# Reshaping a minibinder for an immunoglobulin-like protein from Priestia koreensis

The target is an immunoglobulin-like domain-containing protein from Priestia koreensis, and the sequence used here may be just one domain of it. The site is a patch of strands and loops, combining hydrophobic side chains with an exposed strand edge.

Target sequence: MHKLKLFFGLSIICVAMLTGCQQSANGRLDEKSDQQSIPSSMDNVSIKMKKSIYSVSSDHIGVTIKNNSNEVIIANNQAHFEQNIKGTWYNVPLEEPKKQTAEGHILPPKSSNDQQYSFKYVKTSLTAGKYRVVFSYAYDNKKYKVAAPFKLVK

Starting binder, 74 residues: DEEIIKKYDKLLDDVEKILKKLDPEVEIIKKKIIQKYKNLDGEDYLLYTFILTAKNKKGEEFIIRFFYPKKINQ

Predicted starting complex, target first:
């Protein structure tokens, strides 16, 4: 069994962004998101936070992802976090993944799916501020993103 | 049980179609269904896990999973 560096088709954008500058001086975020405007709904897929506010010490966040379409959605198990700093979205760096097989999952047609995403592998200390979780998925023959905002507070 | 397996086996075929649209060179290695009894919050379930294993054009394996919990009548 080989180590996967990329989820097939579902995580290419996220992996490319994460392979940029991995070192942030003084814990600052240096890598801008490659897509600043990401809707919360696209092609009948939507994402919503279970809570809009979490503590900076939280272990994870929760979301509900709805597939309101008549088609299967293929999704990456691993989400991506971004922080808004002065109106610009920046990637939150993650530690390099341990060697393991890349995994995805299915959102069946007309389904509602609850998921949790962990902060465990975030490289920098999380600071209070404005964040979003970015969910990447495949639908038909294209790749898409939706994102949901949340805040971290002390 | 056979109706659930037939329904979600079709779902894995649809997943295969999407994977091949994204990468025509994808290799589907196997499709597998696992059934396991679980007790969650005092209720008994038969958990179906549908697994598709594939290999991308770089030769890297990846897995797509789907879970379906069926509540067991008492």
């Amino acid at each position: 069994m080989h180590k996967l560096k990329l989820f097939f088709g579902l995580s290419i954008i996220c992996v490319a962004m994460l392979t940029g500058c991995q070192q942030s001086a003084n814990g600052r975020l240096d890598e801008k998101s490659d897509q600043q405007s990401i809707p919360s709904s696209m092609d009948n897929v939507s994402i919503k936070m279970k809570k809009s506010i979490y503590s900076v010490s939280s272990d994870h966040i929760g979301v509900t992802i709805k597939n309101n379409s008549n088609e299967v959605i293929i999704a990456n198990n691993q989400a991506h976090f971004e922080q808004n700093i002065k109106g610009t979205w920046y990637n939150v760096p993650l530690e390099e993944p341990k060697k393991q097989t890349a995994e995805g999952h299915i959102l069946p047609p007309k389904s509602s799916n609850d998921q949790q995403y962990s902060f465990k592998y975030v490289k920098t200390s999380l600071t209070a501020g404005k964040y979003r979780v970015v969910f990447s998925y495949a639908y038909d023959n294209k790749k898409y993103k939706v994102a949901a905002p949340f805040k971290l507070v002390k | 049980d056979e109706e659930i397996i037939k329904k979600y086996d079709k779902l894995l075929d649809d997943v295969e179609k999407i994977l091949k649209k994204l990468d025509p060179e994808v290799e589907i290695i196997k499709k597998k269904i696992i059934q396991k009894y679980k007790n969650l919050d005092g209720e008994d379930y038969l958990l179906y896990t549908f697994i598709l294993t594939a290999k991308n054009k770089k030769g890297e394996e990846f897995i797509i999973r789907f879970f379906y919990p069926k509540k067991i009548n008492q």

At the start, the binder's first helix lies across the target's Val72, Ile74, Ile106 and Pro108 and forms a salt bridge with its Asp140. The binder's third strand pairs, backbone to backbone, with the target strand running from Ala102 to Ile106.

All structures and binding outcomes here are computed, and none has been measured. Each mutant is compared with the parent, meaning the best design so far. Substitutions are always in the binder.

## Ile18 to Val, Leu19 to Glu

In the helix, Ile18 touches the target's Val72, Ile74 and Asp140, and Leu19 also rests on Ile74. Does this pair of substitutions cost us anything in binding?

Prediction: Yes, binding weakens, and the pose changes. Val18 keeps Val72 and Ile74 but trades Asp140 for Ile106, while Glu19 finds no lasting partner. A shorter side chain and a new charge probably cover this greasy patch less well.

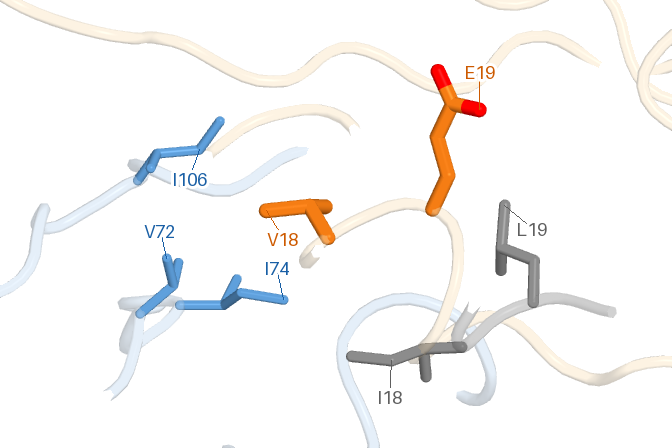
Ile18 to Val and Leu19 to Glu near the target's Val72, Ile74 and Ile106, with the parent overlaid on the new pose, old side chains gray, new ones orange and target residues blue. Dashes in these pictures mark polar contacts in a single prediction; the text goes by what most predictions agree on, which may be fewer bonds.

## Leu11 to Val, Ile18 to Val, Leu22 to Lys

Leu11 covers the target's Val72, Ile106 and Pro108, Ile18 lies by Ile74, and Leu22 meets Phe8 and Asn141 through Lys143. Would you expect these substitutions to loosen the hold?

Prediction: Yes, it loosens. The binder settles elsewhere, with Val11 grazing the target's Ile74, Val18 against its Ser11 and Lys22 against its Val15. The helix may have lost too much hydrophobic surface to stay seated.

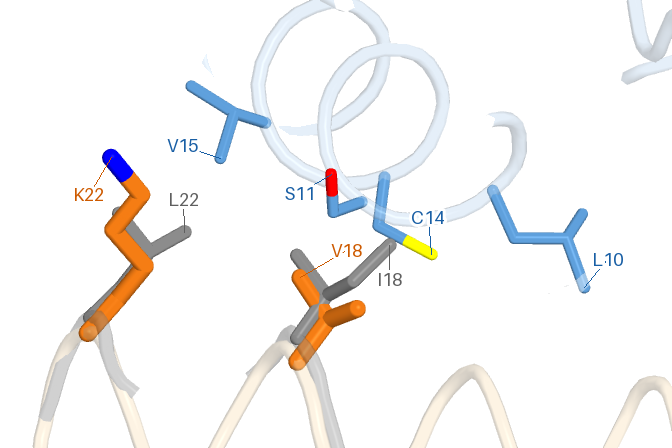
Ile18 to Val and Leu22 to Lys, overlaid near the target's Leu10, Ser11, Cys14 and Val15.

## Glu61 to Ile, Ile63 to Met

On the third strand, Glu61 only brushes the target's Thr101 and Ala102. Ile63 touches Thr101 and makes backbone hydrogen bonds to Ala102 and Gly104. If we drop this mutant from the panel, do we miss a better binder?

Prediction: No, binding declines, and no reliable pose emerges. Isoleucine's branched side chain favors strands, so losing it at position 63 could unsettle the pairing.

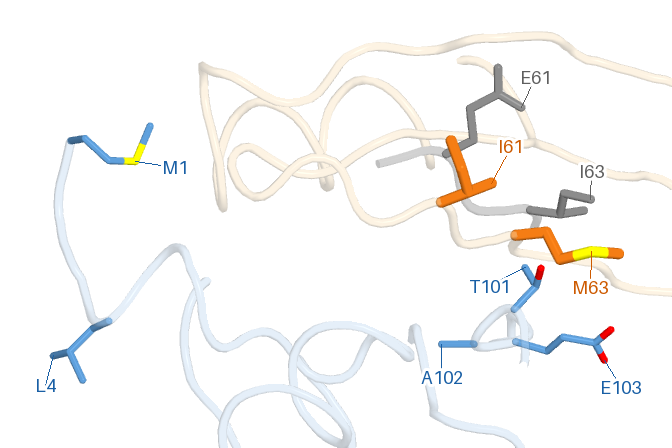
Glu61 to Ile and Ile63 to Met, with the target's Thr101, Ala102 and Glu103.

## Ile5 to Glu, Phe62 to Gln

Ile5, early in the helix, has no regular contact with the target. Phe62, on the third strand, leans on the target's Ala102. Do two polar replacements cost us binding?

Prediction: No, the mutant gains binding and becomes the parent. Glu5 stays clear of the target, and Gln62 meets the target's Ile12. The pose shifts, bringing the binder's Phe50 onto Ile106 and its Ile64 onto Ala102.

The strands also pair differently: the binder's Arg65 now bonds to the target's Ala102 and Gly104, and its Phe67 to Gly104 and Ile106. Removing the ring at position 62 may allow this slide, though neither substitution is tested alone.

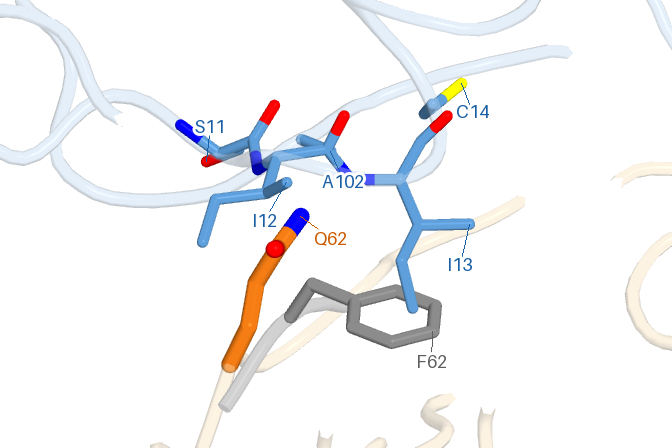
Phe62 to Gln, overlaid near the target's Ser11, Ile12, Ile13 and Ala102.

## Leu19 to Tyr, Phe67 to Leu, Tyr68 to Trp

Leu19 now just skims the target's Ile13 and Ile74. Phe67 lies against Asn77, Glu103 and His105, and Tyr68 against Pro108. Would you expect this trio to loosen the hold?

Prediction: No, the hold is about the same, so the parent stays. Tyr19 remains marginal, Leu67 loses Asn77 but keeps its backbone bonds, and Trp68 adds Ile106. Small gains and losses may cancel.

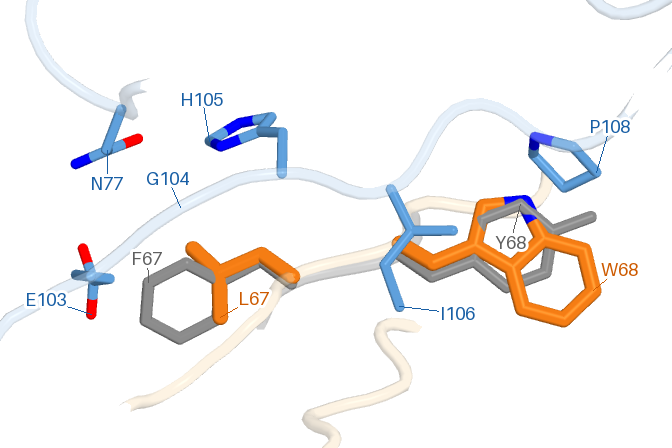
Phe67 to Leu and Tyr68 to Trp, with the target's Asn77, Glu103, His105, Ile106 and Pro108.

## Lys21 to Gln, Phe50 to Tyr, Arg65 to Gln

Lys21 makes the salt bridge to the target's Asp140, Phe50 touches Ile106, and Arg65 pairs with the target strand. Would skipping this mutant mean missing a better binder?

Prediction: No, binding falls sharply and the binder sits differently. Gln21 and Tyr50 have no stable contacts, and Gln65 only grazes the target's Ser11, Ile13 and Ile74. Neutral glutamine cannot form the salt bridge, which is one plausible cause.

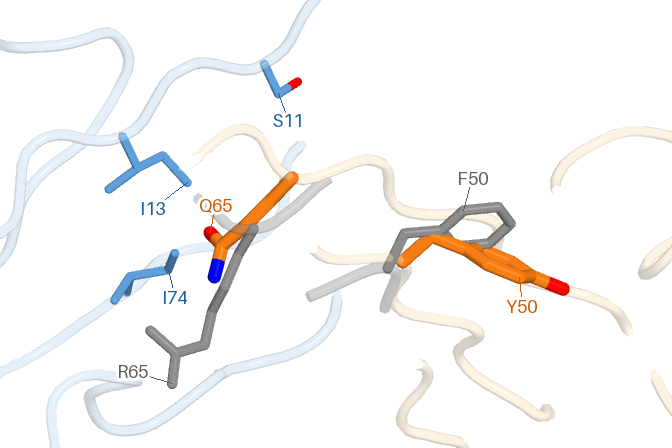
Arg65 to Gln and Phe50 to Tyr, overlaid near the target's Ser11, Ile13 and Ile74.

## Leu40 to Glu, Arg65 to Lys, Phe67 to Tyr

Leu40, on the first strand, has no steady partner. Arg65 and Phe67 bond to the target's backbone at Ala102, Gly104 and Ile106. Is there a cost to changing all three?

Prediction: Yes, a large one, and the complex cannot be modelled with confidence. Lysine preserves the charge at position 65, so the new acid or the added hydroxyl seems the likelier culprit.

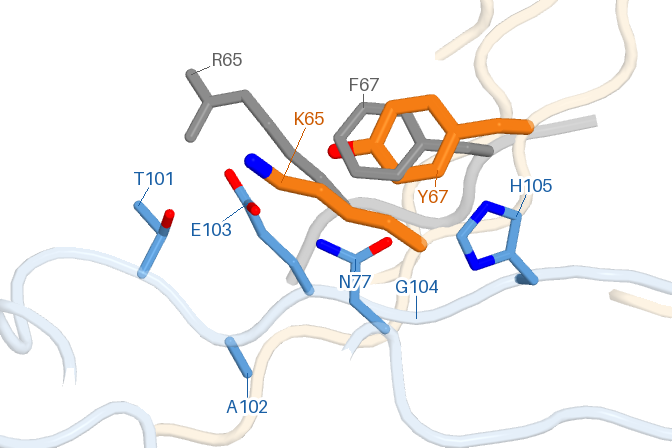
Arg65 to Lys and Phe67 to Tyr, laid onto the parent's pose beside the target's Asn77 and Thr101 through His105.

## Leu11 to Phe, Ile64 to Tyr

Leu11 sits on the target's Val72, Ile106 and Pro108, and Ile64 touches its Ile13 and Ala102. Would you expect aromatic rings here to loosen the hold?

Prediction: Yes, greatly, leaving no trustworthy pose. Both sites may suit the shape of their existing side chains too closely to accept a rigid ring.

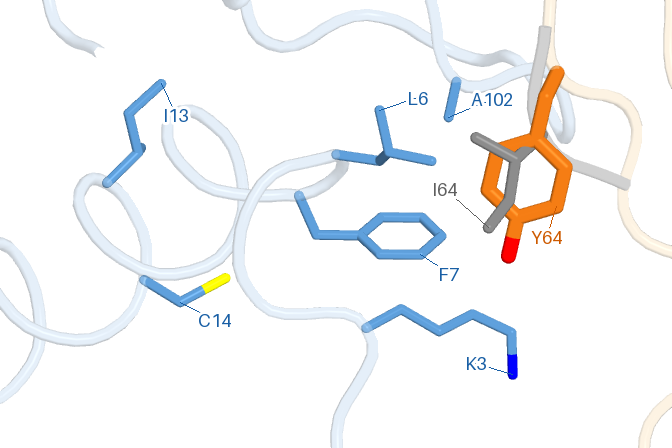
Ile64 to Tyr, with the target's Leu6, Phe7, Ile13 and Ala102.

## Ile18 to Tyr, Leu22 to Trp

In this parent, Ile18 contacts the target's Val72, Ile74 and Tyr139, and Leu22 contacts its Met17. Do we miss a better binder by leaving this mutant out?

Prediction: No, binding declines. Tyr18 reaches Ile74, Ala75 and Ala138 and hydrogen-bonds to the backbone of Asn76, while Trp22 finds Lys143. But the pose shifts, pulling the binder's Asp14 off Val72 and its Val15 off Ile74. The rings seem to win contacts by displacing the helix.

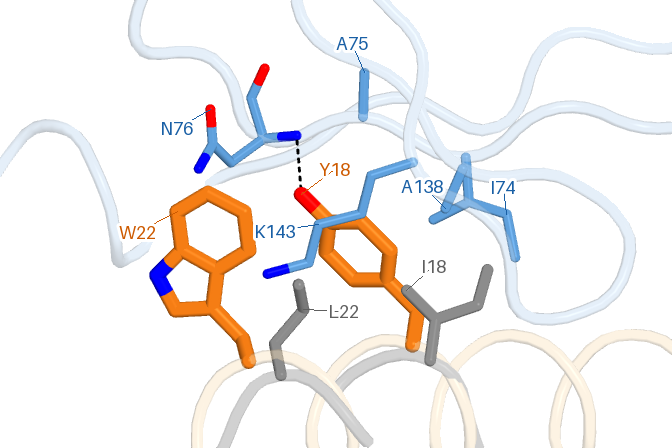
Ile18 to Tyr and Leu22 to Trp, overlaid near the target's Ile74, Ala75, Asn76, Ala138 and Lys143.

## Leu11 to Phe, Asp14 to Tyr, Phe67 to Trp

Leu11 and Asp14 share the target's Val72, while Phe67 lies over its Asn77, Glu103 and His105. Does enlarging all three cost us binding?

Prediction: Yes, much of it, and no dependable pose remains. Crowding is a reasonable guess. Both mutants carrying Phe11 fare badly, though each has other changes.

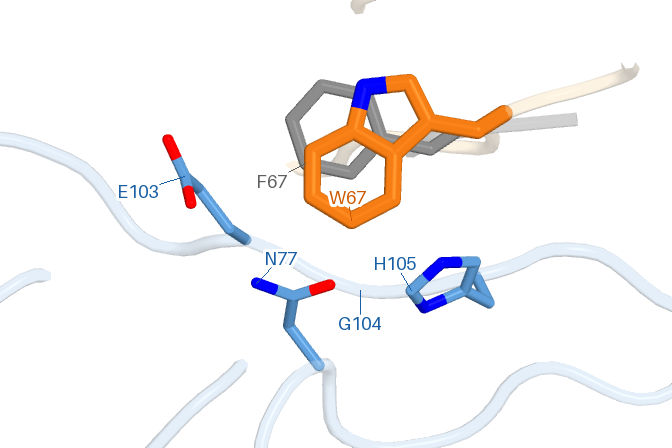
Phe67 to Trp, laid onto the parent's pose beside the target's Asn77, Glu103, Gly104 and His105.

## Ile64 to Ala, Phe67 to Ile

Ile64 rests against the target's Ile13 and Ala102, and Phe67 against its Asn77, Glu103 and His105. Would you expect smaller side chains to loosen the hold?

Prediction: Yes, by a wide margin. Ala64 scarcely reaches Ala102, and Ile67 keeps its backbone bonds but loses its side-chain contacts. Strand pairing apparently needs support from side-chain packing.

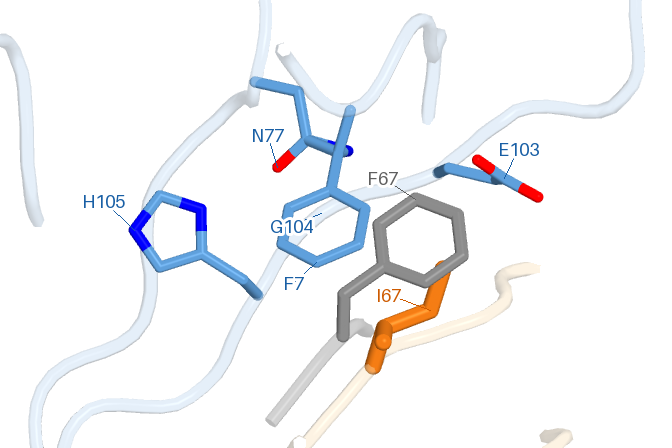
Phe67 to Ile, with the target's Asn77, Glu103, Gly104 and His105.

## Leu11 to Gln, Glu60 to Arg, Ile64 to Val

Leu11 covers the target's Val72, Ile106 and Pro108. Glu60 has no consistent partner, and Ile64 touches Ile13 and Ala102. Would dropping this mutant lose us a better binder?

Prediction: No, it binds far worse and has no convincing pose. A polar amide is probably a poor match for the hydrophobic cluster under position 11, and the other substitutions may contribute.

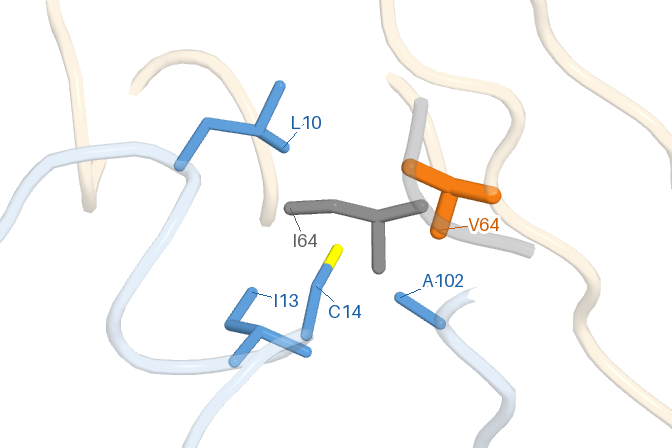
Ile64 to Val, with the target's Leu10, Ile13, Cys14 and Ala102.

## Ala54 to Met, Asn56 to Asp, Phe66 to Trp

Ala54 and Asn56, on the second strand, make no lasting target contact. Phe66 sits against the target's Ile74, Gly104 and Ile106. Do these substitutions cost us anything?

Prediction: Yes, binding drops steeply. Met54 brushes the target's Leu10, Asp56 stays unengaged, and Trp66 keeps the old partners and adds His105. The contacts don't explain the loss, though tryptophan might strain the fit.

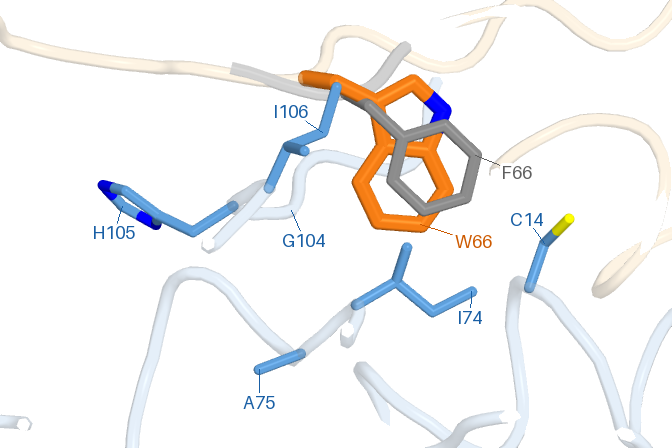
Phe66 to Trp, with the target's Ile74, Gly104, His105 and Ile106.

## Phe50 to Leu, Arg65 to Lys, Phe67 to Ile

Phe50 touches the target's Ile106, while Arg65 and Phe67 pair with its strand, Phe67 also covering Asn77, Glu103 and His105. Would you expect a looser hold?

Prediction: Yes, much looser. Leu50 retains Ile106, Lys65 adds Thr101, and the backbone bonds at positions 65 and 67 survive. Ile67, however, again misses Asn77 and Glu103. Since leucine was tolerated there and kept Glu103, shape may matter more than aromaticity.

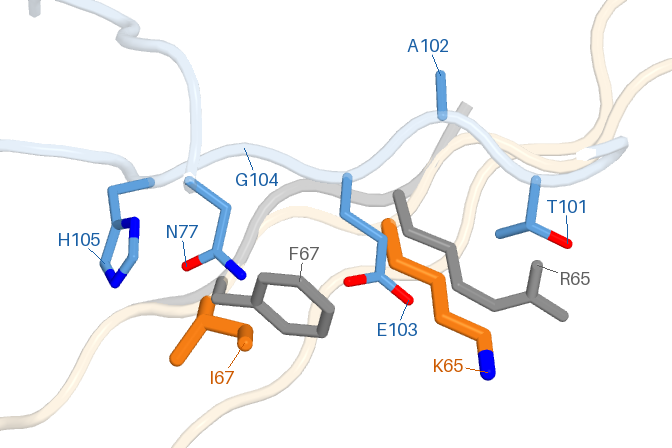
Phe67 to Ile and Arg65 to Lys, with the target's Asn77 and Thr101 through His105.

## Leu11 to Ala, Asp41 to His

Leu11 fills the space over the target's Val72, Ile106 and Pro108, and Asp41, in a loop, hydrogen-bonds to its Gln116. Would setting this mutant aside mean missing a better binder?

Prediction: No, binding declines severely, with no credible pose. Alanine likely leaves the cluster uncovered, and histidine may forfeit the loop's hydrogen bond.

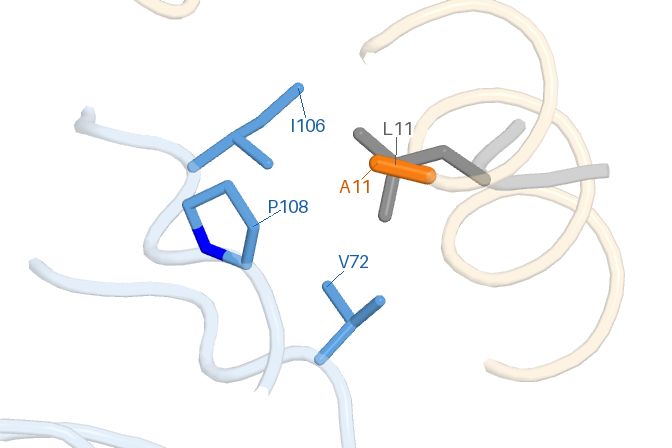
Leu11 to Ala, with the target's Val72, Ile106 and Pro108.

## Ile18 to Leu, Arg65 to Lys, Phe66 to Leu

Ile18 touches the target's Val72, Ile74 and Tyr139. Arg65 bonds to the backbone of Ala102 and Gly104, and Phe66 meets Ile74, Gly104 and Ile106. Does this combination cost us binding?

Prediction: No, it gains binding and becomes the parent. Leu18 keeps the old partners and adds the target's Ile73, Ala138 and Asp140. Lys65 and Leu66 preserve their predecessors' contacts. The binder's Leu19 and Leu22 regain Ile74 and Lys142, while its Phe67 slips off His105.

Leucine branches farther from the backbone than isoleucine, which may let it reach deeper without tyrosine's bulk. Still, all three substitutions share the credit.

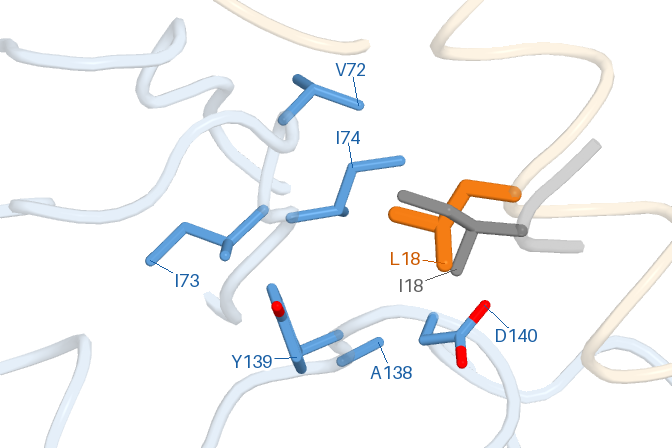
Ile18 to Leu, with the target's Val72, Ile73, Ile74, Ala138, Tyr139 and Asp140.

## Asp14 to Met, Phe67 to Tyr

Asp14 touches the target's Val72, and Phe67 now rests on its Asn77 and Glu103. Would you expect these substitutions to loosen the hold?

Prediction: Yes, considerably, so the parent stays. Met14 adds the target's Pro109, and Tyr67 hydrogen-bonds to Glu103. Yet the pose shifts, and the binder's Leu18 loses Ile73, Ala138 and Tyr139. The new contacts probably cannot repay that lost packing.

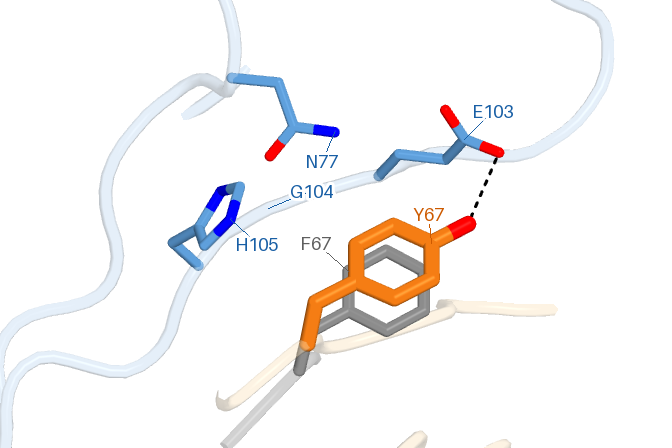
Phe67 to Tyr, with the target's Asn77, Glu103, Gly104 and His105.

## What this target wants from a binder

The best design carries Ile5 to Glu, Ile18 to Leu, Phe62 to Gln, Arg65 to Lys and Phe66 to Leu. It is predicted to bind far better than the start, with a confidently modelled interface.

Final sequence: DEEIEKKYDKLLDDVEKLLKKLDPEVEIIKKKIIQKYKNLDGEDYLLYTFILTAKNKKGEEQIIKLFYPKKINQ

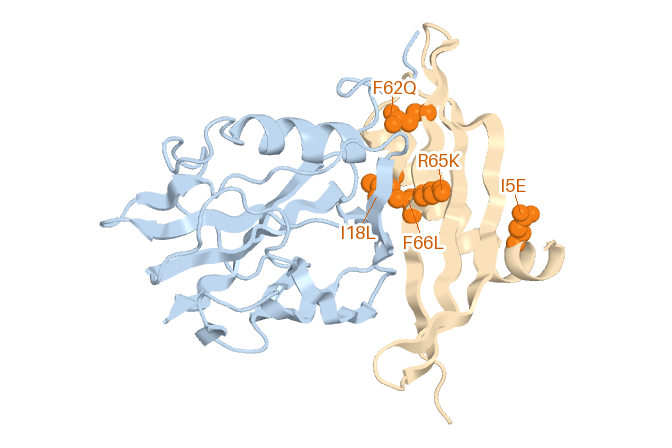
The final complex, with the target pale blue, the binder pale orange and side chains that differ from the start as orange spheres.

Every mutant changes several positions, so these preferences are inferences. On the binder's helix, the predictions favor medium-sized aliphatic side chains: Leu11 over the target's Val72, Ile106 and Pro108, and Leu18 between its Val72 to Ile74 and Ala138 to Asp140 stretches. Every mutant replacing Leu11 does worse. Beside them, the binder's Lys21 supplies a positive charge for Asp140.

On the binder's third strand, they favor backbone pairing from positions 63, 65 and 67 to the target's Ala102, Gly104 and Ile106. The preferred side chains are glutamine at 62, isoleucine at 64, lysine or arginine at 65, leucine or phenylalanine at 66, and phenylalanine or perhaps leucine at 67.

The predictions argue against rings or shorter side chains at binder positions 11, 18 and 64, and against isoleucine, tyrosine or tryptophan at 67. They also disfavor extra bulk or hydrogen bonds that come at the price of pulling the helix off its hydrophobic patch.